# Antibody variants against the mannitol-specific phosphotransferase enzyme IIA component

The surface covered by the antibody Fv was mostly helical, bordered by both ends of the target chain and a small part of a strand. It belonged to the mannitol-specific phosphotransferase enzyme IIA component from the Terrabacteria group.

Target sequence: MKKVLELENIKVNLNSVSKEEAIRFAGEHLLNLGYVQKEYIDSMLRRENNLTTYIGNHVAIPHGDTGSASLVKTTGIVFHHYKKGVDFGKEKAHFIIGIASKDNYHLEILANIAEIFSDADLVKSFLKKEVTVEKVFKLLQGE

Starting antibody: VH: QVQLQQSGDDLVKPGASVKLSCKASGYTFRTNSMDWIKQRPGQGLEWIGRIRSRSGITYYNEIFKGKATLTVDISSSTAYIQLSSLSSEDSAVYFCARSNIFRGAMDYWGQGTSVTVSS VL: DIQMTQSPASLSASVGETVTITCRTSGDSGGIVAWYQQKQGKSPQLLVYNADFLEDGVPSRFSGSGSVTQYTLKISSLQPEDFGNYYCQHHNGFLLTFGGGTKVEIK

The predicted pose of the binder on its target:
Amino acid sequence: MKKVLELENIKVNLNSVSKEEAIRFAGEHLLNLGYVQKEYIDSMLRRENNLTTYIGNHVAIPHGDTGSASLVKTTGIVFHHYKKGVDFGKEKAHFIIGIASKDNYHLEILANIAEIFSDADLVKSFLKKEVTVEKVFKLLQGE
Amino acid sequence: QVQLQQSGDDLVKPGASVKLSCKASGYTFRTNSMDWIKQRPGQGLEWIGRIRSRSGITYYNEIFKGKATLTVDISSSTAYIQLSSLSSEDSAVYFCARSNIFRGAMDYWGQGTSVTVSS
Amino acid sequence: DIQMTQSPASLSASVGETVTITCRTSGDSGGIVAWYQQKQGKSPQLLVYNADFLEDGVPSRFSGSGSVTQYTLKISSLQPEDFGNYYCQHHNGFLLTFGGGTKVEIK
Repeated sequence: MKKVLELENIKVNLNSVSKEEAIRFAGEHLLNLGYVQKEYIDSMLRRENNLTTYIGNHVAIPHGDTGSASLVKTTGIVFHHYKKGVDFGKEKAHFIIGIASKDNYHLEILANIAEIFSDADLVKSFLKKEVTVEKVFKLLQGE
Repeated sequence: QVQLQQSGDDLVKPGASVKLSCKASGYTFRTNSMDWIKQRPGQGLEWIGRIRSRSGITYYNEIFKGKATLTVDISSSTAYIQLSSLSSEDSAVYFCARSNIFRGAMDYWGQGTSVTVSS
Repeated sequence: DIQMTQSPASLSASVGETVTITCRTSGDSGGIVAWYQQKQGKSPQLLVYNADFLEDGVPSRFSGSGSVTQYTLKISSLQPEDFGNYYCQHHNGFLLTFGGGTKVEIK
């Protein structure tokens, strides 16, 4: 199996694209690393169209729709940082976290991410400094 | 280095309560969770529950509801477990352990605190 | 709740032998299974996470495998320091369950 998160799962300082392009890029990253089958990408787009995966505090969590678990080879995430953000409607998502999971485990991943990004002072401090792959990895690991 | 330092062993009377501590260092305590695990002498591991440090949200194994209460003090990076209405069945070693969500596992464990309930 | 059935409860082996410990889950665990080693009087130590990844510093003679409902820890070429208790664990997102444990003893 692949690790849920490694350095290669993280991309930083990306230039803005449309919401749909950002979700597709997250899905393509999951596919290329071997977490999902190709059809998972379209399920992520359907899921966003049904109800946005933007959760506030500059974070979106694109993932597959109901029934897409069969399209997941192994649980994993990809983390994309967009320098100027991606328009998700009322706010921009600067952090787009693509999630692939075979069970309810994505709920714990979501809860952990929400805890990290609900700390506005931590997020503000993190964004004022240069964003690097290593800094993101450490943040997600609980550093 | 991540470290979890637990309070010293306790000898307590039946019916009393005890509060055990787990002081964390070497990582960002407030954005992480802490798990607690019971092990009776010669027995296996039994998950008690988990607490999210910032929110204080708790999850309990059903059999420990009413027995165990998990709390944190963010300012001191310390997690606590309170065990109430102690009986001989509560005599055990209690471990704290840090959750690692991406490994689905507890990657760092405290040294354990032995609680002995005696008449 | 996913139940975990760990087998065997105990085994005896000689140094240099290969042993296998199995955990069965009552439902699809999604590969979120971990293995721990506990030596007498010590804290548990993580060996394997997400079914088949070794924790840093764990010797390569340990390996994990499995999927869906059956997971295996293999210890190749047992060493004296490998005798002790082993536990599997499942994490379903919010709740955690341990297997009953396996005692590995010297023959």

All structures and shifts in binding were computed from predicted interfaces, and none was measured. Residues were numbered sequentially along each chain, without an antibody numbering scheme. The starting antibody, which could not be placed reliably on the target, served as the first running best.

1. The light-chain N92Y variant outperformed the running best in predicted binding. The antibody now took a defined position, with the new CDR-L3 tyrosine hydrogen-bonded to target Asn104. The longer side chain may have reached a partner that asparagine could not, and the change was kept.

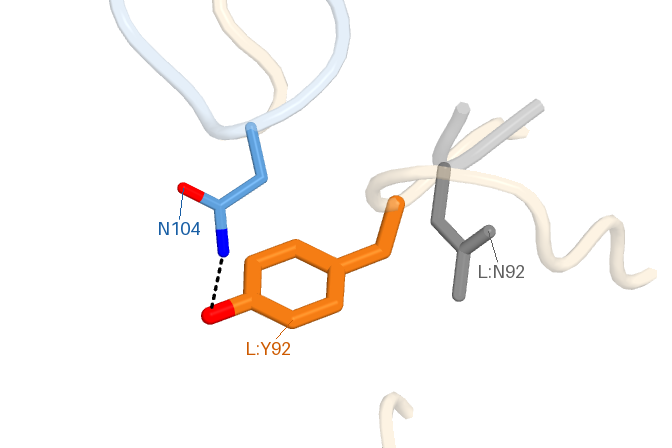
Light-chain N92Y beside target Asn104, with the old side chain in gray, the new one in orange and the target residue in blue. Here and below, any dashes link polar atoms that lie close in one sampled model; a bond that most other predictions lack is treated as absent in the text.

2. For the heavy-chain F102Q variant, the predicted strength of binding shrank sharply. The CDR-H3 phenylalanine had rested against target Val4, Ile77 and Leu140, whereas the glutamine variant had no reliable placement. A polar amide was probably a poor match for this hydrophobic cluster, and phenylalanine stayed.

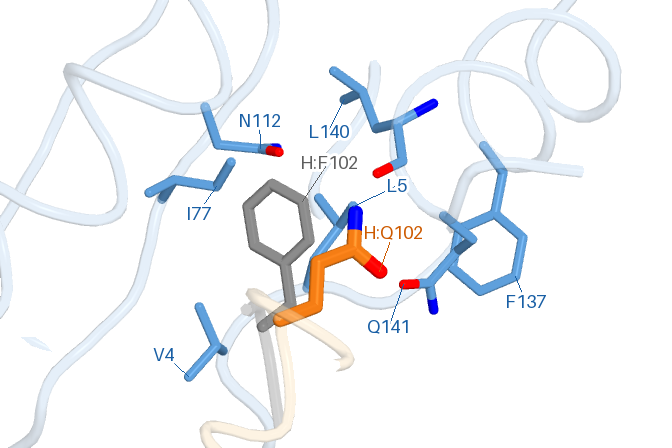
Heavy-chain F102Q overlaid on the earlier pose, among target residues including Val4, Ile77 and Leu140.

3. Light-chain S29G was evaluated next, and the antibody was predicted to bind about as tightly as the running best. The CDR-L1 serine had only grazed target Asp103, and glycine made no steady contact. Light-chain His91 gained packing against target Glu108, while light-chain Asp52 lost a hydrogen bond to the target Met1 backbone. The serine appeared to contribute little, and the change was not adopted.

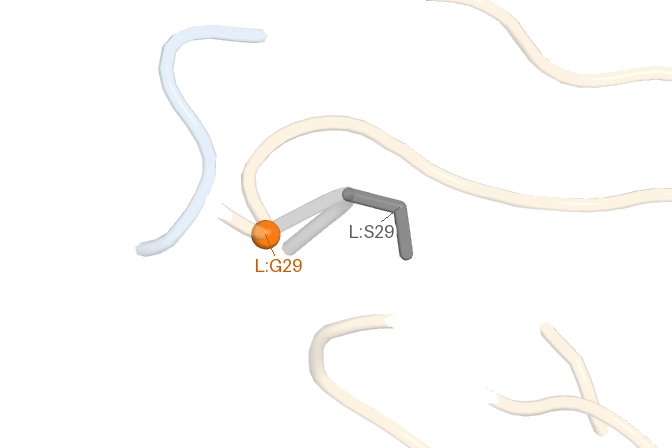
Light-chain S29G, with the earlier antibody overlaid on the new pose and no target residue near enough to draw.

4. Here heavy-chain T28I+T31I+I101F was examined, and modelled binding was enhanced. In CDR-H1, heavy-chain Ile28 kept a backbone hydrogen bond with target Gly142 and packed against target Glu143, to whose backbone threonine had bonded. Heavy-chain Ile31 settled against target Ile116, Leu122 and Gly142, replacing glancing contacts with packing that suited this largely nonpolar patch. In CDR-H3, heavy-chain Phe101 retained a backbone bond to target Tyr105 and packing on Ile109 and Asn112, but lost packing on Tyr105 and Glu108. All three changes were carried forward, although none could be credited alone.

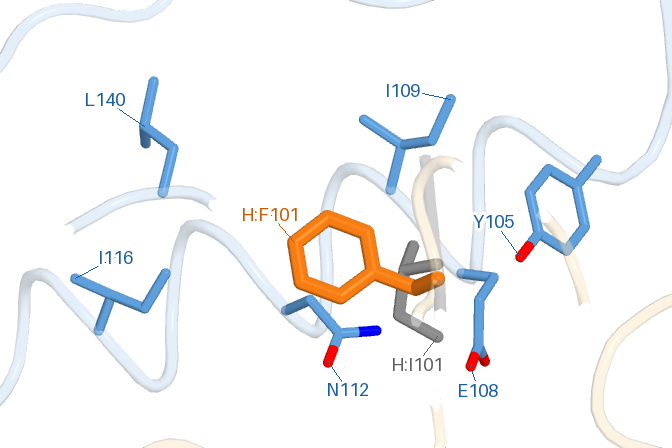
Heavy-chain I101F with target residues including Tyr105, Glu108, Ile109 and Asn112.

5. When introduced into this antibody, heavy-chain I28H impaired predicted binding. Histidine preserved the isoleucine's contacts, adding packing on target Gly142 and a hydrogen bond to the Glu143 backbone. However, heavy-chain Ile31 lost its packing against target Leu122. That hydrophobic contact may have mattered more than the gains at the target's tail, and isoleucine was retained.

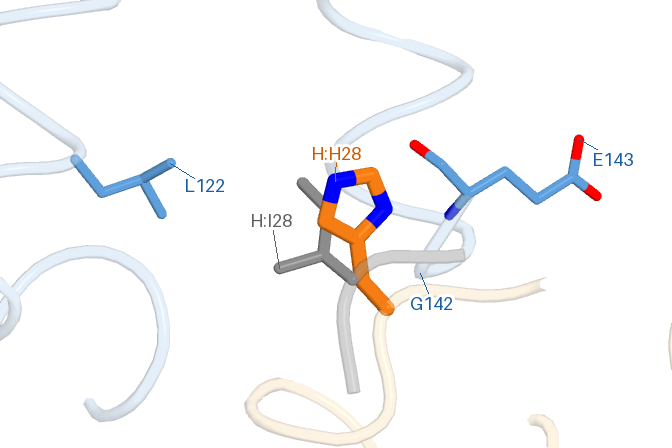
Heavy-chain I28H with target Leu122, Gly142 and Glu143.

6. The heavy-chain R54T variant underperformed the running best in computed binding. The CDR-H2 arginine had packed against target Asp119 and formed a salt bridge with it. Short, neutral threonine could not supply that pairing, which may explain why the complex became poorly defined. The change was dropped.

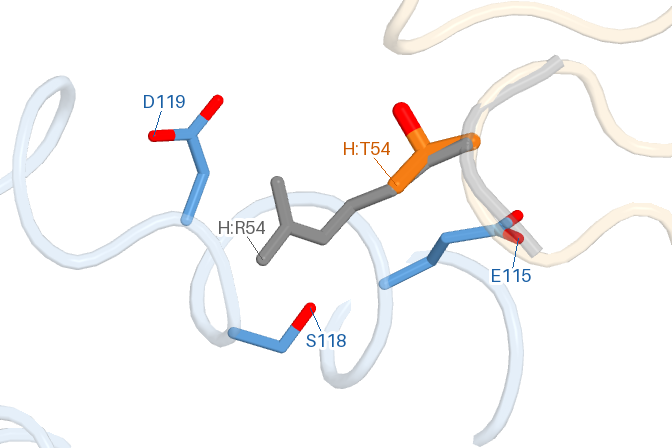
Heavy-chain R54T with target Glu115, Ser118 and Asp119.

7. For the light-chain G30E variant, the expected strength of binding grew. The CDR-L1 glycine had merely brushed target Met1 and Asp103, whereas glutamate lay against target Lys102 and Asn104 and hydrogen-bonded to the Asn104 backbone. A long polar side chain plausibly suited this polar edge. Heavy-chain contacts also appeared, including a backbone bond from Ser55 to target Glu115, and the change was kept.

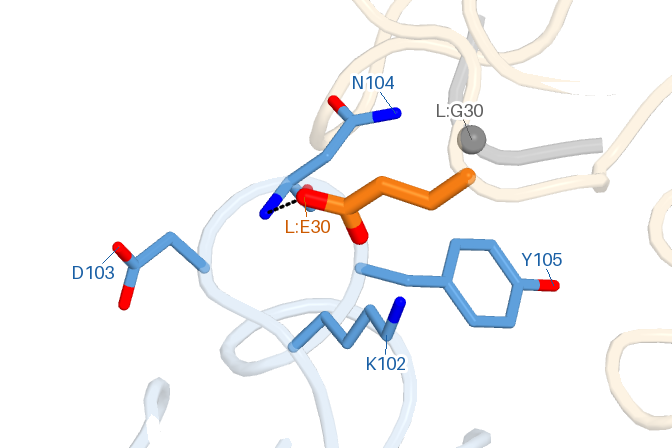
Light-chain G30E with target Lys102, Asp103, Asn104 and Tyr105.

8. Heavy-chain R30P was evaluated, giving a far looser predicted binder than the running best. The CDR-H1 arginine had lain against target Asp119 in a salt bridge, and with proline no dependable pose emerged. Proline removed the charge and may also have distorted the loop. It was discarded.

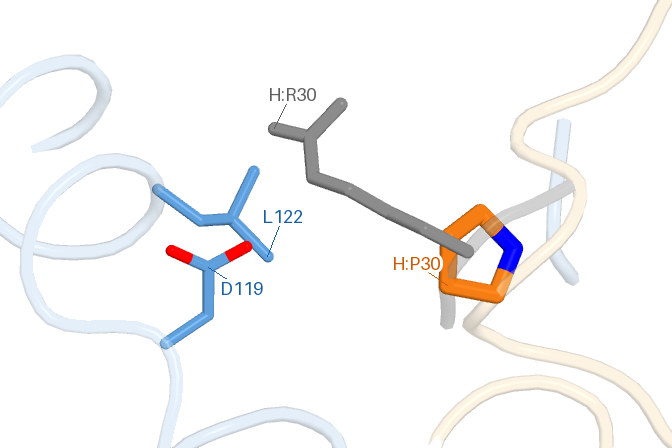
Heavy-chain R30P with target Asp119 and Leu122.

9. When heavy-chain Y27S+S55I+N100Y was examined, predicted binding was greatly diminished. Heavy-chain Tyr27 in CDR-H1 and Asn100 in CDR-H3 had only skimmed target Gly142 and Gln141, respectively, while heavy-chain Ser55 in CDR-H2 had bonded through its backbone to target Glu115. The variant could not be placed with confidence. These modest contacts did not explain so large a loss or identify its source, and all three changes were rejected.

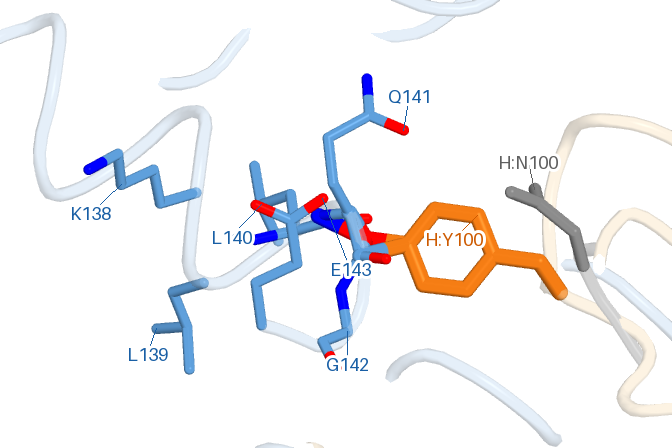
Heavy-chain N100Y beside the target segment from Lys138 to Glu143.

10. Once introduced, heavy-chain R52Y improved modelled binding. The CDR-H2 tyrosine preserved the arginine's hydrogen bond to target Asn112 and packing on Glu115, but gave up a salt bridge with target Glu108 and contact with Ala111. Heavy-chain Arg54 gained a backbone bond to target Glu115, and contacts with the target's tail shifted from heavy-chain Ile28 to heavy-chain Asn32 and Asn100. The ring may have seated the loops well enough to offset the lost charge pair, and it was carried forward.

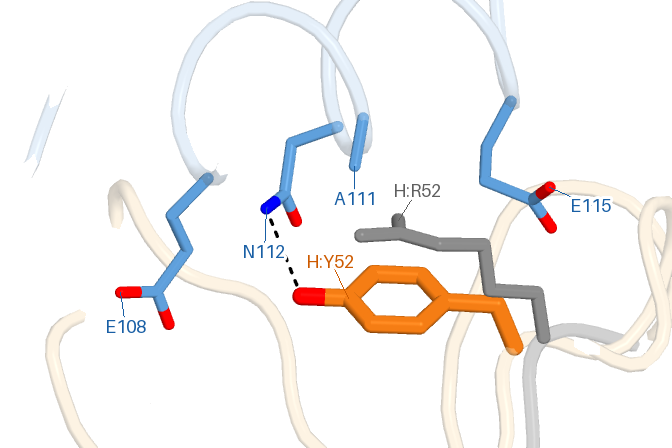
Heavy-chain R52Y with target Glu108, Ala111, Asn112 and Glu115.

11. The variant combining heavy-chain R103K with light-chain S29V+G93N underperformed the running best in predicted binding. The CDR-H3 arginine had leaned on target Gln141, whereas lysine found no lasting contact. Light-chain Val29 gained a backbone bond to target Tyr105, and light-chain Asn93 in CDR-L3 touched target Asn104 and Glu108 only faintly, as glycine had. The lost arginine packing may have contributed, but no change was isolated and none was kept.

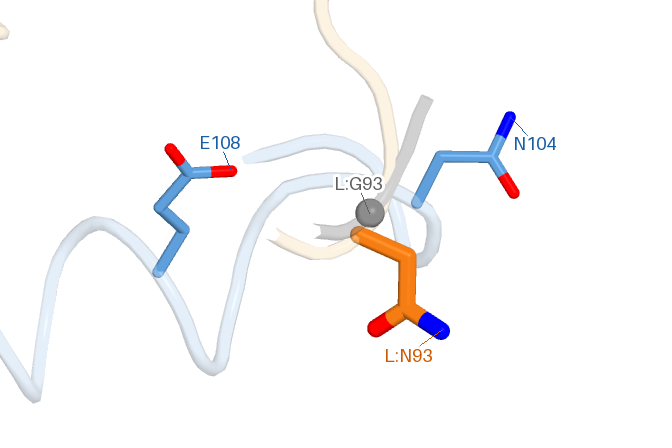
Light-chain G93N near target Asn104 and Glu108, with the earlier antibody overlaid on the new pose.

12. For the heavy-chain R30V variant, the computed strength of binding shrank. The salt bridge with target Asp119 gave way to marginal contacts with target Glu115 and Asp119. Together with the larger loss for proline, this suggested that the position favored a long, positively charged side chain. Arginine remained.

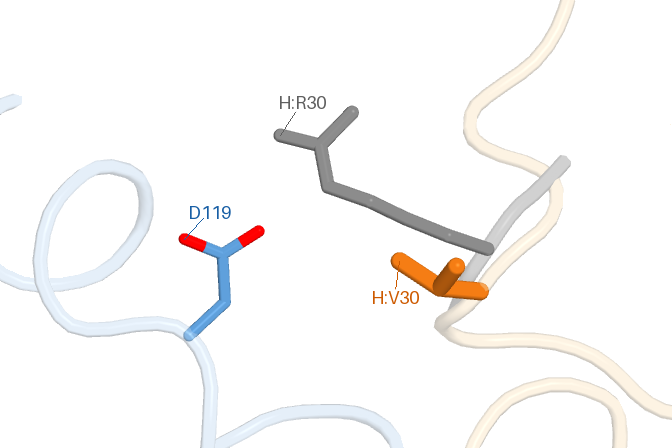
Heavy-chain R30V with target Asp119.

13. Heavy-chain N32V+R54S+F102R was evaluated, and the antibody was expected to bind far more loosely than the running best. Heavy-chain Asn32 in CDR-H1 had hydrogen-bonded to the target Gly142 backbone, heavy-chain Arg54 had paired with target Asp119, and heavy-chain Phe102 had occupied the hydrophobic cluster. No reliable pose remained. Earlier single changes made the latter two positions plausible causes, although their shares could not be separated. The set was rejected.

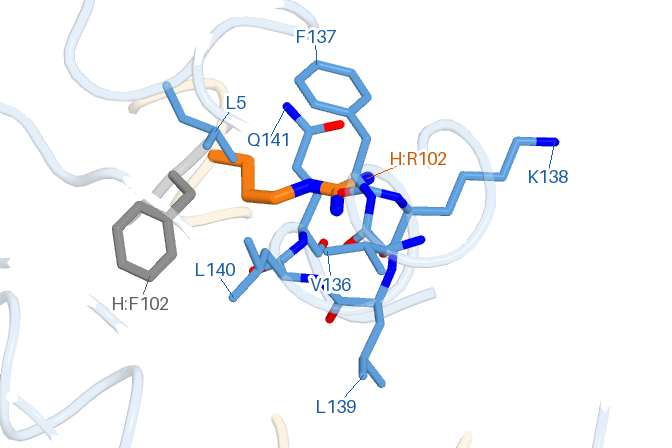
Heavy-chain F102R overlaid on the earlier pose, near target residues including Leu5, Phe137, Leu140 and Gln141.

14. Here heavy-chain S99R was examined, and predicted binding was enhanced. The CDR-H3 serine had made no steady contact, whereas arginine packed against target Glu108 and formed a salt bridge with it. This probably supplied the charge partner that the glutamate had lost with heavy-chain R52Y. Heavy-chain Ile28 also regained its contacts with the target's tail, while heavy-chain Asn32 and Asn100 lost packing there. The change was kept.

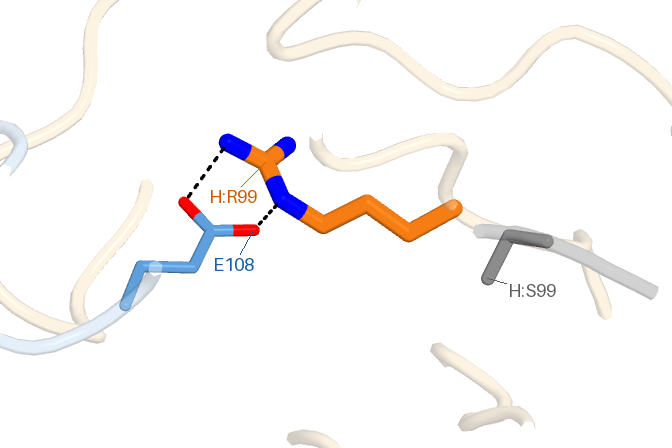
Heavy-chain S99R with target Glu108.

The best design overall was variant 14, carrying heavy-chain T28I+T31I+R52Y+S99R+I101F and light-chain G30E+N92Y. Its interface was confidently modelled, and its predicted binding far surpassed that of the start.

Final antibody: VH: QVQLQQSGDDLVKPGASVKLSCKASGYIFRINSMDWIKQRPGQGLEWIGRIYSRSGITYYNEIFKGKATLTVDISSSTAYIQLSSLSSEDSAVYFCARRNFFRGAMDYWGQGTSVTVSS VL: DIQMTQSPASLSASVGETVTITCRTSGDSEGIVAWYQQKQGKSPQLLVYNADFLEDGVPSRFSGSGSVTQYTLKISSLQPEDFGNYYCQHHYGFLLTFGGGTKVEIK

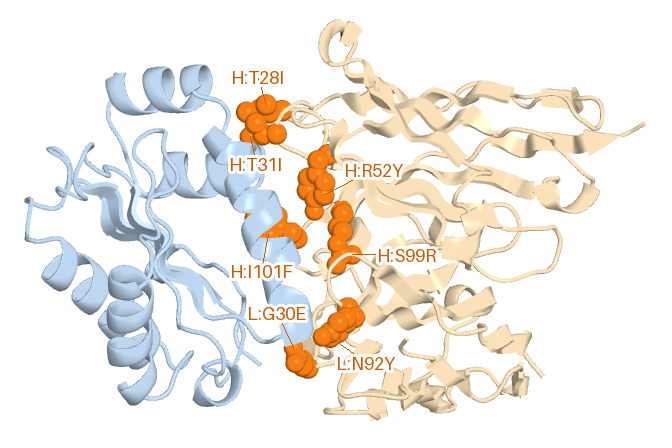
The whole final complex, with the target in pale blue, the antibody in pale orange and the side chains that differ from the start as orange spheres.

The predictions favored a hydrophobic anchor flanked by charge pairs and polar contacts. Phenylalanine at heavy-chain 102 provided the anchor against target Val4, Leu5, Ile77 and Leu140. Isoleucine at heavy-chain 31 covered target Ile116 and Leu122, although it was never tested alone. Arginine was preferred at heavy-chain 30 and 54, near target Asp119, and at heavy-chain 99, opposite target Glu108. Tyrosine at heavy-chain 52 suited target Asn112 and Glu115, while light-chain Glu30 and Tyr92 suited the polar edge around target Asn104. The predictions disfavored a polar side chain at the anchor, short neutral replacements for the arginines near target Asp119, histidine at heavy-chain 28 and, strongly, proline at heavy-chain 30.